# Reshaping an antibody interface against a DUF433 protein

The starting design is an antibody Fv that sits across helices and loops of a bacterial DUF433 domain-containing protein.

Target: MSDQQLLERITVDPKVMAGKPVIRGTRLTVEYILNLLAHGATVEYIIAEYDQLTREDVQACILFGCR

Starting design: VH: QVQLQESGPGLVQPSQSLSITCTVSGFSLSEYSVHWVRQSPGKGLEWLGVILGIGFPEYNAAFISRLSISKDNSKSQVFFKMNSLQTNDTAIYFCVRADRKTRSFDYWGQGTLVTVSA VL: DVLMTQTPLSLPVSLGDQASISCRSSQTLSYRNGNIYLEWYLQKPGQSPKLLIYKASNRASGVPDRFSGSGSGTDFTLKISRVEAADLGVYYCFQNMQMPVTFGGGTKLEIK

Folding the sequences together gives this model.
Amino acid sequence: MSDQQLLERITVDPKVMAGKPVIRGTRLTVEYILNLLAHGATVEYIIAEYDQLTREDVQACILFGCR
Amino acid sequence: QVQLQESGPGLVQPSQSLSITCTVSGFSLSEYSVHWVRQSPGKGLEWLGVILGIGFPEYNAAFISRLSISKDNSKSQVFFKMNSLQTNDTAIYFCVRADRKTRSFDYWGQGTLVTVSA
Amino acid sequence: DVLMTQTPLSLPVSLGDQASISCRSSQTLSYRNGNIYLEWYLQKPGQSPKLLIYKASNRASGVPDRFSGSGSGTDFTLKISRVEAADLGVYYCFQNMQMPVTFGGGTKLEIK
């Protein structure tokens, strides 16, 4: 999956979470997901806890944070 | 035997803080999220927040300014603290386990009534 | 926040009747993964809520097959084919698609 395809999973809309980047179709912010990872959550933990999410969604958050 | 049990003060004066301890058994707090829900005649059932198995809390935005949730895995206890209570915070407060697969609220504590009276 | 509207607020029945309870959400609860994030709970007097239905139509363990859930998108129905005394109480719909997770206002199932 290309970087462009992954980044399309992230949206910024002023009406959603005050314009913070979120995973498309959710109110889960990139910042929140990265913070879970930073505190020891695995990708497997995150997608089990938030079953709307796929591995690619978490990967998109990581890519977004790197830019 | 999964159990959750709330222990709280019962009566609180306005502007004071509320502390409730949820003691759990039959499961590990490191593996399951525990949620807090309250029930009042005026507002029905309201979700307040959660503490994840990894120890990270998430709050309902309506309460985030005055609510903190923490836990001690080794004591099997979850701690709920809410500041600046008013009379409309009178409710039954529940701690609730979420199933790991469905995320449904599969086990509820019995609830503890908290009355905020001037 | 997702608003959950239940109708009716009170549903008087005779034992043995069929009962039907409606829940409407302010946003779709059908997600692109094929899941429908709608649940039903029963709270009997003096008790905590208990899960009946998850993912709109799946009965929780131990729930009799006279309970059935249906619907998708924003409109959902819980049906009880033959009401028993043990079914009396308050029924709540619940969405767990979007934080904060939210409940409907409740439908009281009671004897005429």

Antibody residues carry HC or LC for heavy or light chain, and numbering is sequential along each chain. HC CDR2 lies against the target's helices, around Tyr32, His39 and Tyr45. The light chain covers the target loops at Arg24 to Arg27 and Asp51 to Gln52, while HC Arg103 and LC Lys55 both pair with target Asp51. All structures here are modelled, so read every effect on binding as a prediction rather than a measurement.

## 1. HC S33R/R103H

HC Ser33 hydrogen-bonds to target Glu49, and HC Arg103 forms a salt bridge with target Asp51. The mutant ranks lower than the start. HC Arg33 gains a salt bridge to target Glu49, but HC His103 contacts target Ala48 and Glu49 instead of Asp51, and HC Leu52 and Phe56 lose some packing. The gains apparently fail to cover those losses.

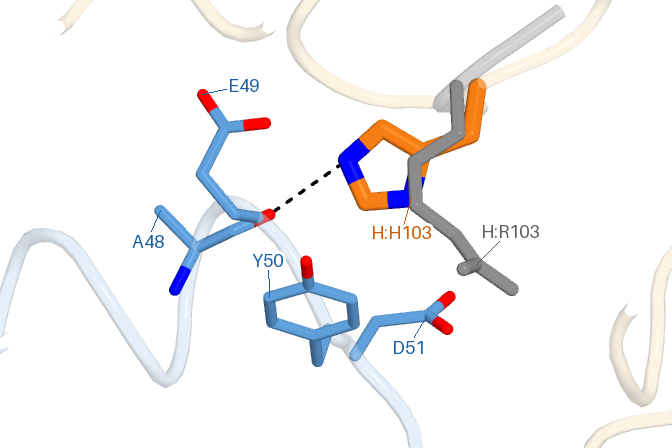
HC R103H beside target Ala48 to Asp51, with the old side chain gray, the new one orange and target residues blue. Throughout, dashed lines are the polar contacts of just the one model drawn; a bond that most other predictions lack is treated as absent in the text.

## 2. HC G53A/LC Q98E

HC Gly53 hydrogen-bonds through its backbone to target Tyr45, while LC Gln98 rests against target Arg27. The predicted effect is strongly negative, and no reliable pose emerges. Glutamate beside arginine looks reasonable, and a methyl group is a small addition, so the cause is unclear.

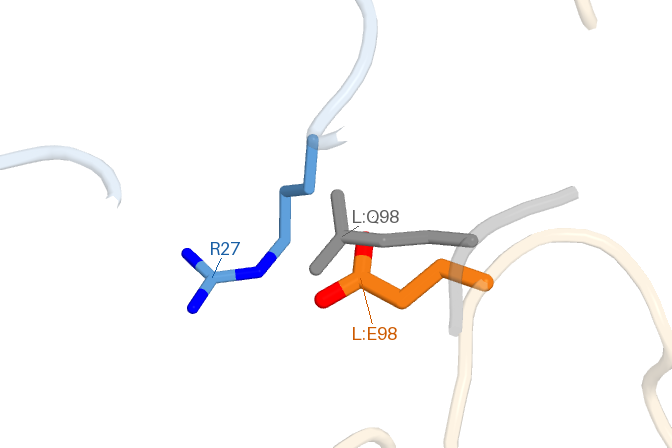
LC Q98E beside target Arg27.

## 3. HC L52P/E58K

HC Leu52 leans on target Glu49, and HC Glu58 hydrogen-bonds to target Tyr32 and Tyr50. This design is a poorer predicted binder than the start. The proline only grazes the target, and the lysine stays against target Tyr32 without either hydrogen bond. Thinner contact with the helices probably explains the drop.

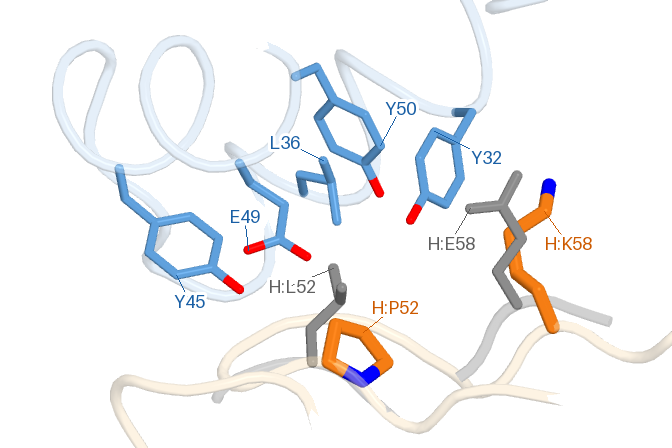
HC L52P/E58K among target Tyr32, Tyr45, Glu49 and Tyr50.

## 4. HC F56S/R103I

HC Phe56 nestles among target Tyr32, Asn35, Leu36 and His39, and HC Arg103 pairs with target Asp51. Replacing both is computed to be highly unfavorable, leaving the antibody's placement uncertain. Serine cannot cover the ring's surface and isoleucine cannot form a salt bridge, so either loss could be responsible.

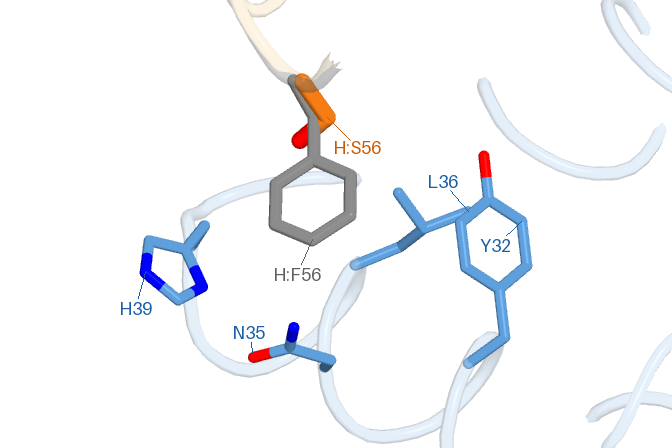
HC F56S laid onto the earlier pose, with target Tyr32, Asn35, Leu36 and His39.

## 5. HC I54P/LC N33F/LC N35S

HC Ile54 contacts target Ala41 and Tyr45. LC Asn33 hydrogen-bonds to the backbone of target Asp51, a residue LC Asn35 just brushes. The design ranks far lower, with no dependable pose. Proline may distort its loop, and phenylalanine lacks the hydrogen-bonding amide, but their effects cannot be separated.

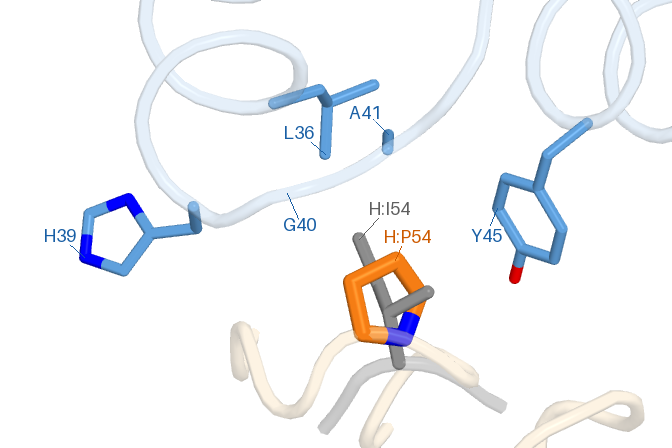
HC I54P near target His39, Ala41 and Tyr45.

## 6. HC G53A/R103G

The HC Gly53 backbone bonds to target Tyr45, and HC Arg103 offsets the charge of target Asp51. The modelled interaction gets much weaker, and the complex has no well-defined arrangement. Every design lacking this arginine has fallen so far, which suggests it matters, though it never changes alone.

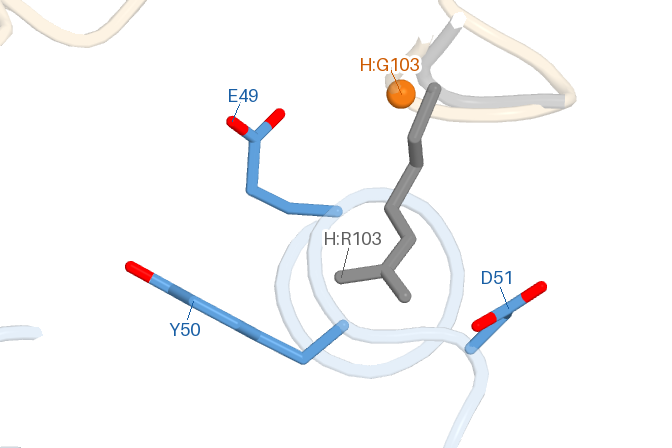
HC R103G beside target Glu49, Tyr50 and Asp51.

## 7. HC L52M/LC R32N

HC Leu52 touches target Glu49, while LC Arg32 hydrogen-bonds to the backbone of target Arg24. The predicted effect is negative. Methionine finds packing against target Leu36 and Tyr50, but the asparagine holds no lasting contact, and LC Met99 loses its backbone bond to target Arg27. Arginine's reach seems useful along this loop.

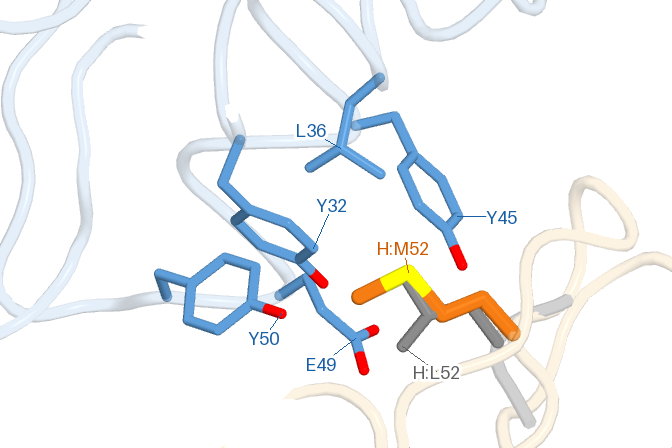
HC L52M near target Leu36, Glu49 and Tyr50.

## 8. HC F56Y/LC N33D

HC Phe56 covers the helical patch around target Leu36, and LC Asn33 bonds to the backbone of target Asp51. The result is a much poorer predicted binder with no trustworthy pose. Aspartate loses a hydrogen-bond donor and brings negative charge near target Asp51, a plausible cause, although the new hydroxyl cannot be excluded here.

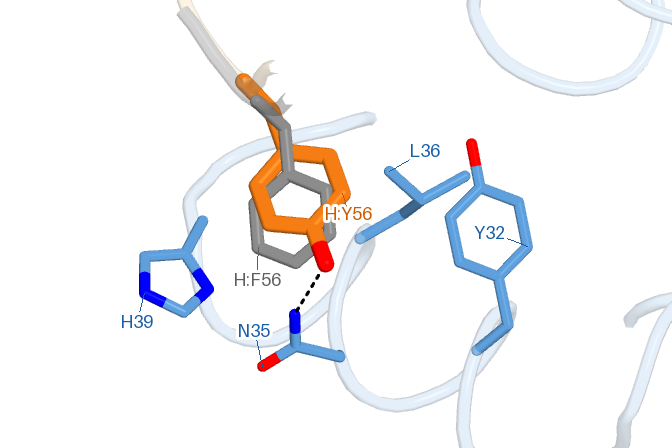
HC F56Y with target Tyr32, Asn35, Leu36 and His39.

## 9. HC F56Y/E58H

HC Phe56 again gains a hydroxyl over the helical patch, now with a mutation of HC Glu58, the hydrogen-bond partner of target Tyr32 and Tyr50. This pair is computed to be favorable and becomes the current lead.

HC Tyr56 keeps the ring's contacts, and HC His58 lies against target Tyr32 without the old hydrogen bonds. HC Leu52 now reaches target Leu36, and LC Gln98 bonds to the backbone of target Gly25. Evidently the glutamate is replaceable, and LC N33D becomes the likelier culprit in design 8.

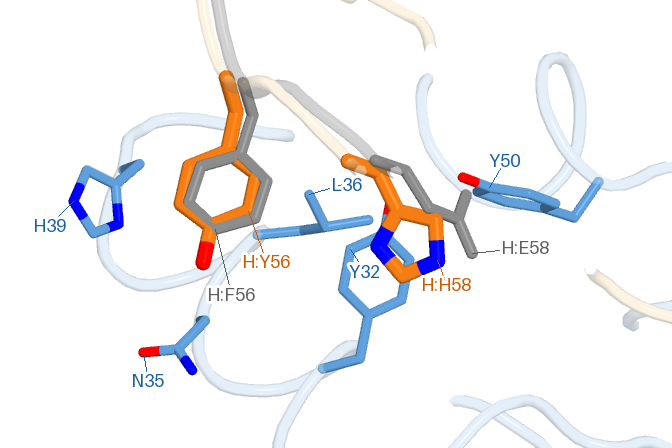
HC F56Y/E58H with target Tyr32, Asn35, Leu36, His39 and Tyr50.

## 10. HC I54A/H58Y

In the current lead, HC Ile54 sits against target Ala41 and Tyr45, and HC His58 against target Tyr32. The mutant ranks far lower and cannot be placed with confidence. Alanine may leave a hydrophobic gap, or the larger tyrosine may crowd the interface.

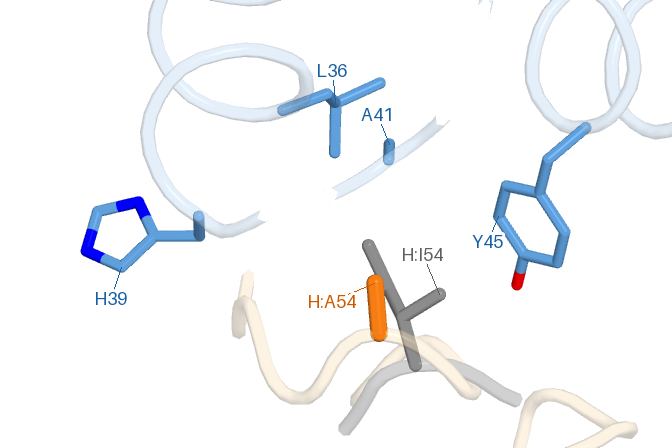
HC I54A near target Leu36, His39, Ala41 and Tyr45.

## 11. HC S33R/Y56W

HC Ser33 bonds to target Glu49, and HC Tyr56 spans the helix from target Tyr32 to His39. Enlarging both has a strongly negative predicted effect. Without a reliable pose, excess bulk is only a guess, though HC S33R also features in the lower-ranking design 1.

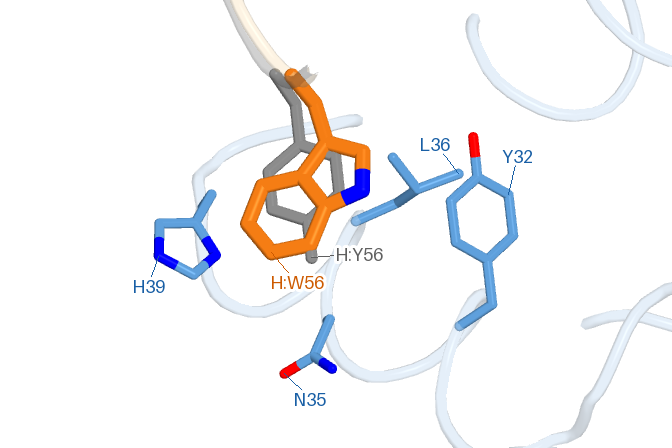
HC Y56W with target Tyr32, Asn35, Leu36 and His39.

## 12. HC R103N/LC Y31L

In the current lead, HC Arg103 lies along target Glu49 and bonds to its backbone, while LC Tyr31 covers target Gly25, Thr26 and Gln52. The modelled interaction gets weaker. Asparagine keeps the bond but not the packing, and leucine retains only target Gln52. LC Tyr37 and Gln98 also shed contacts, suggesting a looser fit over the target loops.

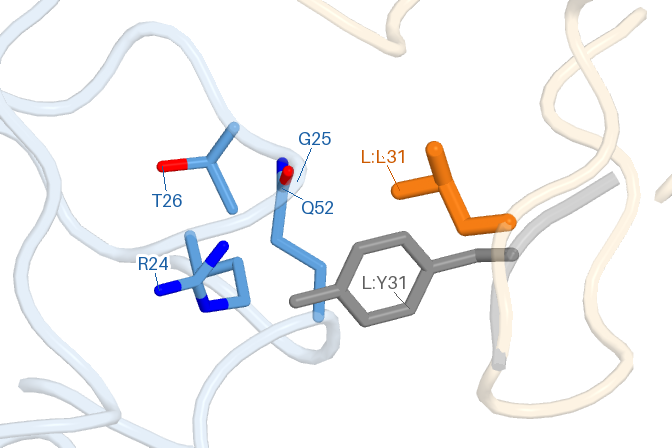
LC Y31L beside target Arg24, Gly25, Thr26 and Gln52.

## 13. HC G53A/HC T102I/LC N35Y

HC Gly53 makes its backbone bond to target Tyr45, HC Thr102 has no persistent target contact, and LC Asn35 skims target Asp51. The design ranks higher, so all three mutations enter the current lead.

HC Ala53 keeps the bond and adds packing against target Tyr45, while the other positions gain no contacts. The methyl may help, but it also appears in designs 2 and 6, so its companions or the background probably matter.

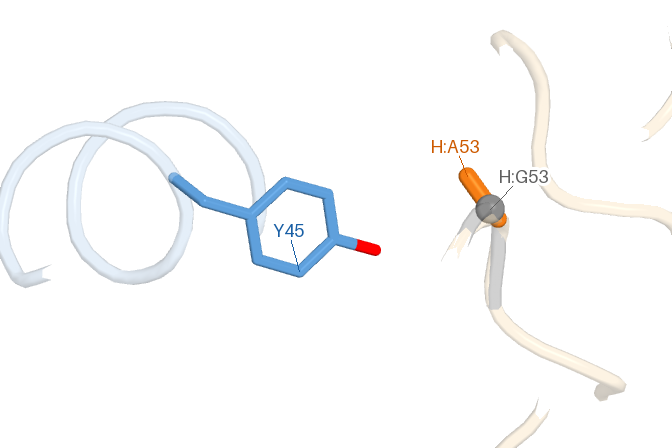
HC G53A beside target Tyr45.

## 14. LC Y31V/M97F

LC Tyr31 lies across target Gly25, Thr26 and Gln52, and the LC Met97 backbone bonds to target Gln52. The change is computed to be very unfavorable. Phenylalanine preserves that bond, but valine reaches only target Gln52. Hydrogen bonds from LC Arg32 to target Arg24 and from HC Ala53 to target Tyr45 also vanish, perhaps because the Fv shifts.

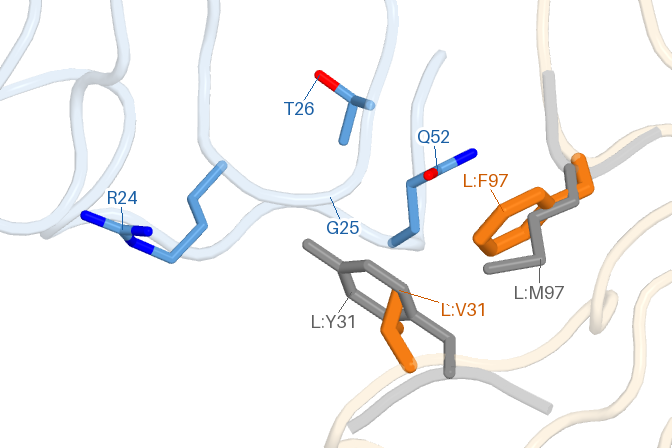
LC Y31V/M97F with target Arg24, Gly25, Thr26 and Gln52.

## 15. HC K101G/LC Y31V

HC Lys101 has no stable partner on the target, whereas LC Tyr31 contacts target Gly25, Thr26 and Gln52. This design is a better predicted binder and takes over as the current lead.

HC Gly101 makes backbone-to-backbone hydrogen bonds with target Ala48, Glu49 and Asp51. Valine hardly meets the target and HC CDR2 loses some contacts, but LC Arg32 gains a backbone bond with target Gly25, and LC Gln27 bonds to target Arg27. Glycine plausibly lets HC CDR3 approach more closely, though neither mutation is tested alone.

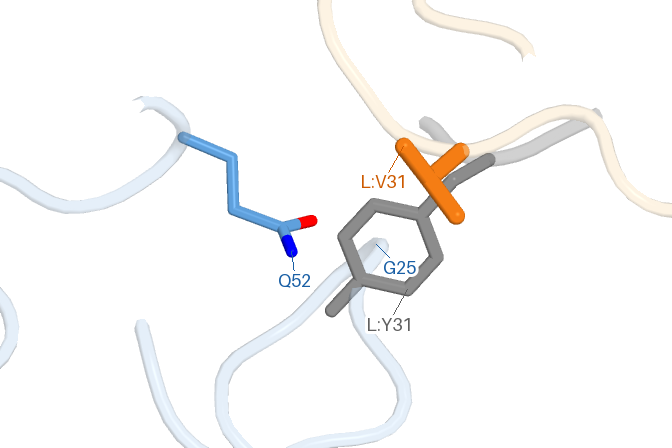
LC Y31V near target Gly25 and Gln52, with the old binder laid onto the new pose.

## 16. HC Y56F/LC Q98E

HC Tyr56 now contacts target Asn35, Leu36 and His39. LC Gln98 rests on target Met17 and Arg27, hydrogen-bonding to the latter. The mutant ranks lower. Glutamate forms a salt bridge with target Arg27 but leaves Met17, and phenylalanine loses target Leu36. The charge pair may not repay the lost packing and the cost of shedding water.

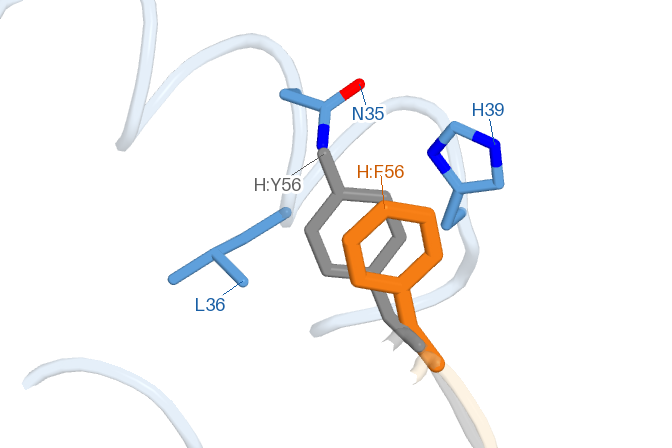
HC Y56F beside target Asn35, Leu36 and His39.

## 17. LC L29M/V31L

LC Leu29 makes no consistent target contact, and LC Val31 only grazes target Gly25 and Gln52. The modelled interaction gets stronger, and both mutations are kept. LC Leu31 settles against target Gly25 and Thr26, probably thanks to its extra length. LC Met29 finds no steady partner, so any contribution is likely indirect.

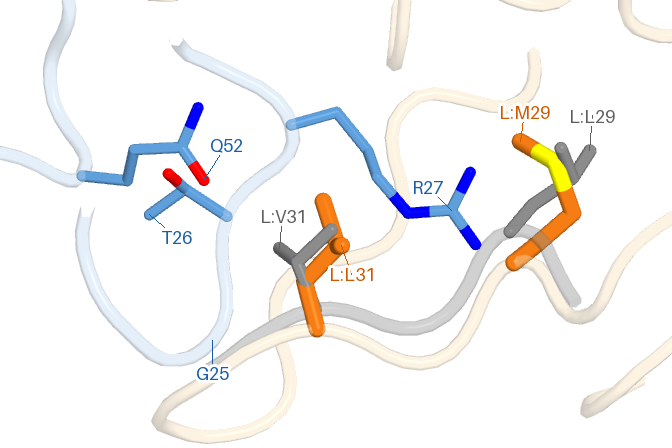
LC L29M/V31L with target Gly25, Thr26, Arg27 and Gln52.

## What the target wants

Design 17 is the best overall and ranks far above the start, with a confidently modelled interface. It carries HC G53A/F56Y/E58H/K101G/T102I and LC L29M/Y31L/N35Y.

Final design: VH: QVQLQESGPGLVQPSQSLSITCTVSGFSLSEYSVHWVRQSPGKGLEWLGVILAIGYPHYNAAFISRLSISKDNSKSQVFFKMNSLQTNDTAIYFCVRADRGIRSFDYWGQGTLVTVSA VL: DVLMTQTPLSLPVSLGDQASISCRSSQTMSLRNGYIYLEWYLQKPGQSPKLLIYKASNRASGVPDRFSGSGSGTDFTLKISRVEAADLGVYYCFQNMQMPVTFGGGTKLEIK

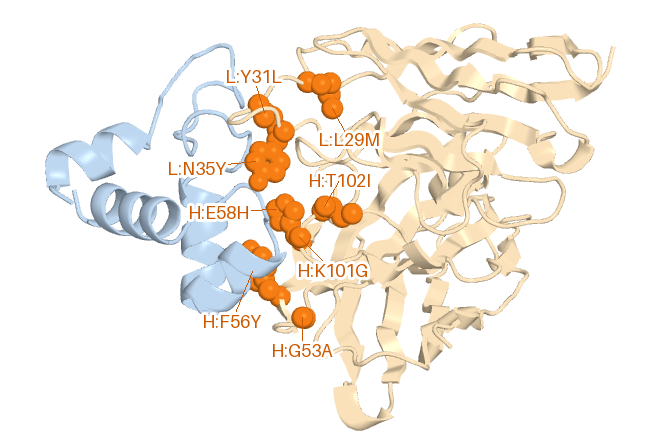
The final complex, with the target pale blue, the binder pale orange and side chains that differ from the start as orange spheres.

Because mutations come in groups, preferences at single positions remain inferences. Against the target's helices, the predictions favor hydrophobic and aromatic packing: HC Ile54 on target Ala41 and Tyr45, HC Tyr56 on target Leu36 and His39, and HC His58 on target Tyr32.

Along the acidic stretch, they favor a close backbone approach at HC Gly101, surrounded by positive charges and hydrogen-bond donors. HC Arg100 and Arg103 engage target Glu49, while LC Lys55, Tyr35 and Tyr37 engage target Asp51. For the target's Arg24 to Arg27 loop, they favor a long arginine at LC 32, glutamines at LC 27 and 98, and, with HC Gly101 in place, leucine at LC 31.

The predictions argue against designs with proline in HC CDR2, alanine at HC 54, serine or tryptophan at HC 56, arginine at HC 33, phenylalanine at LC 97, acidic residues at LC 33 or 98, or loss of HC Arg103. They also show that one mutation can appear in both higher- and lower-ranking designs, so each side chain is best judged together with the rest of the interface.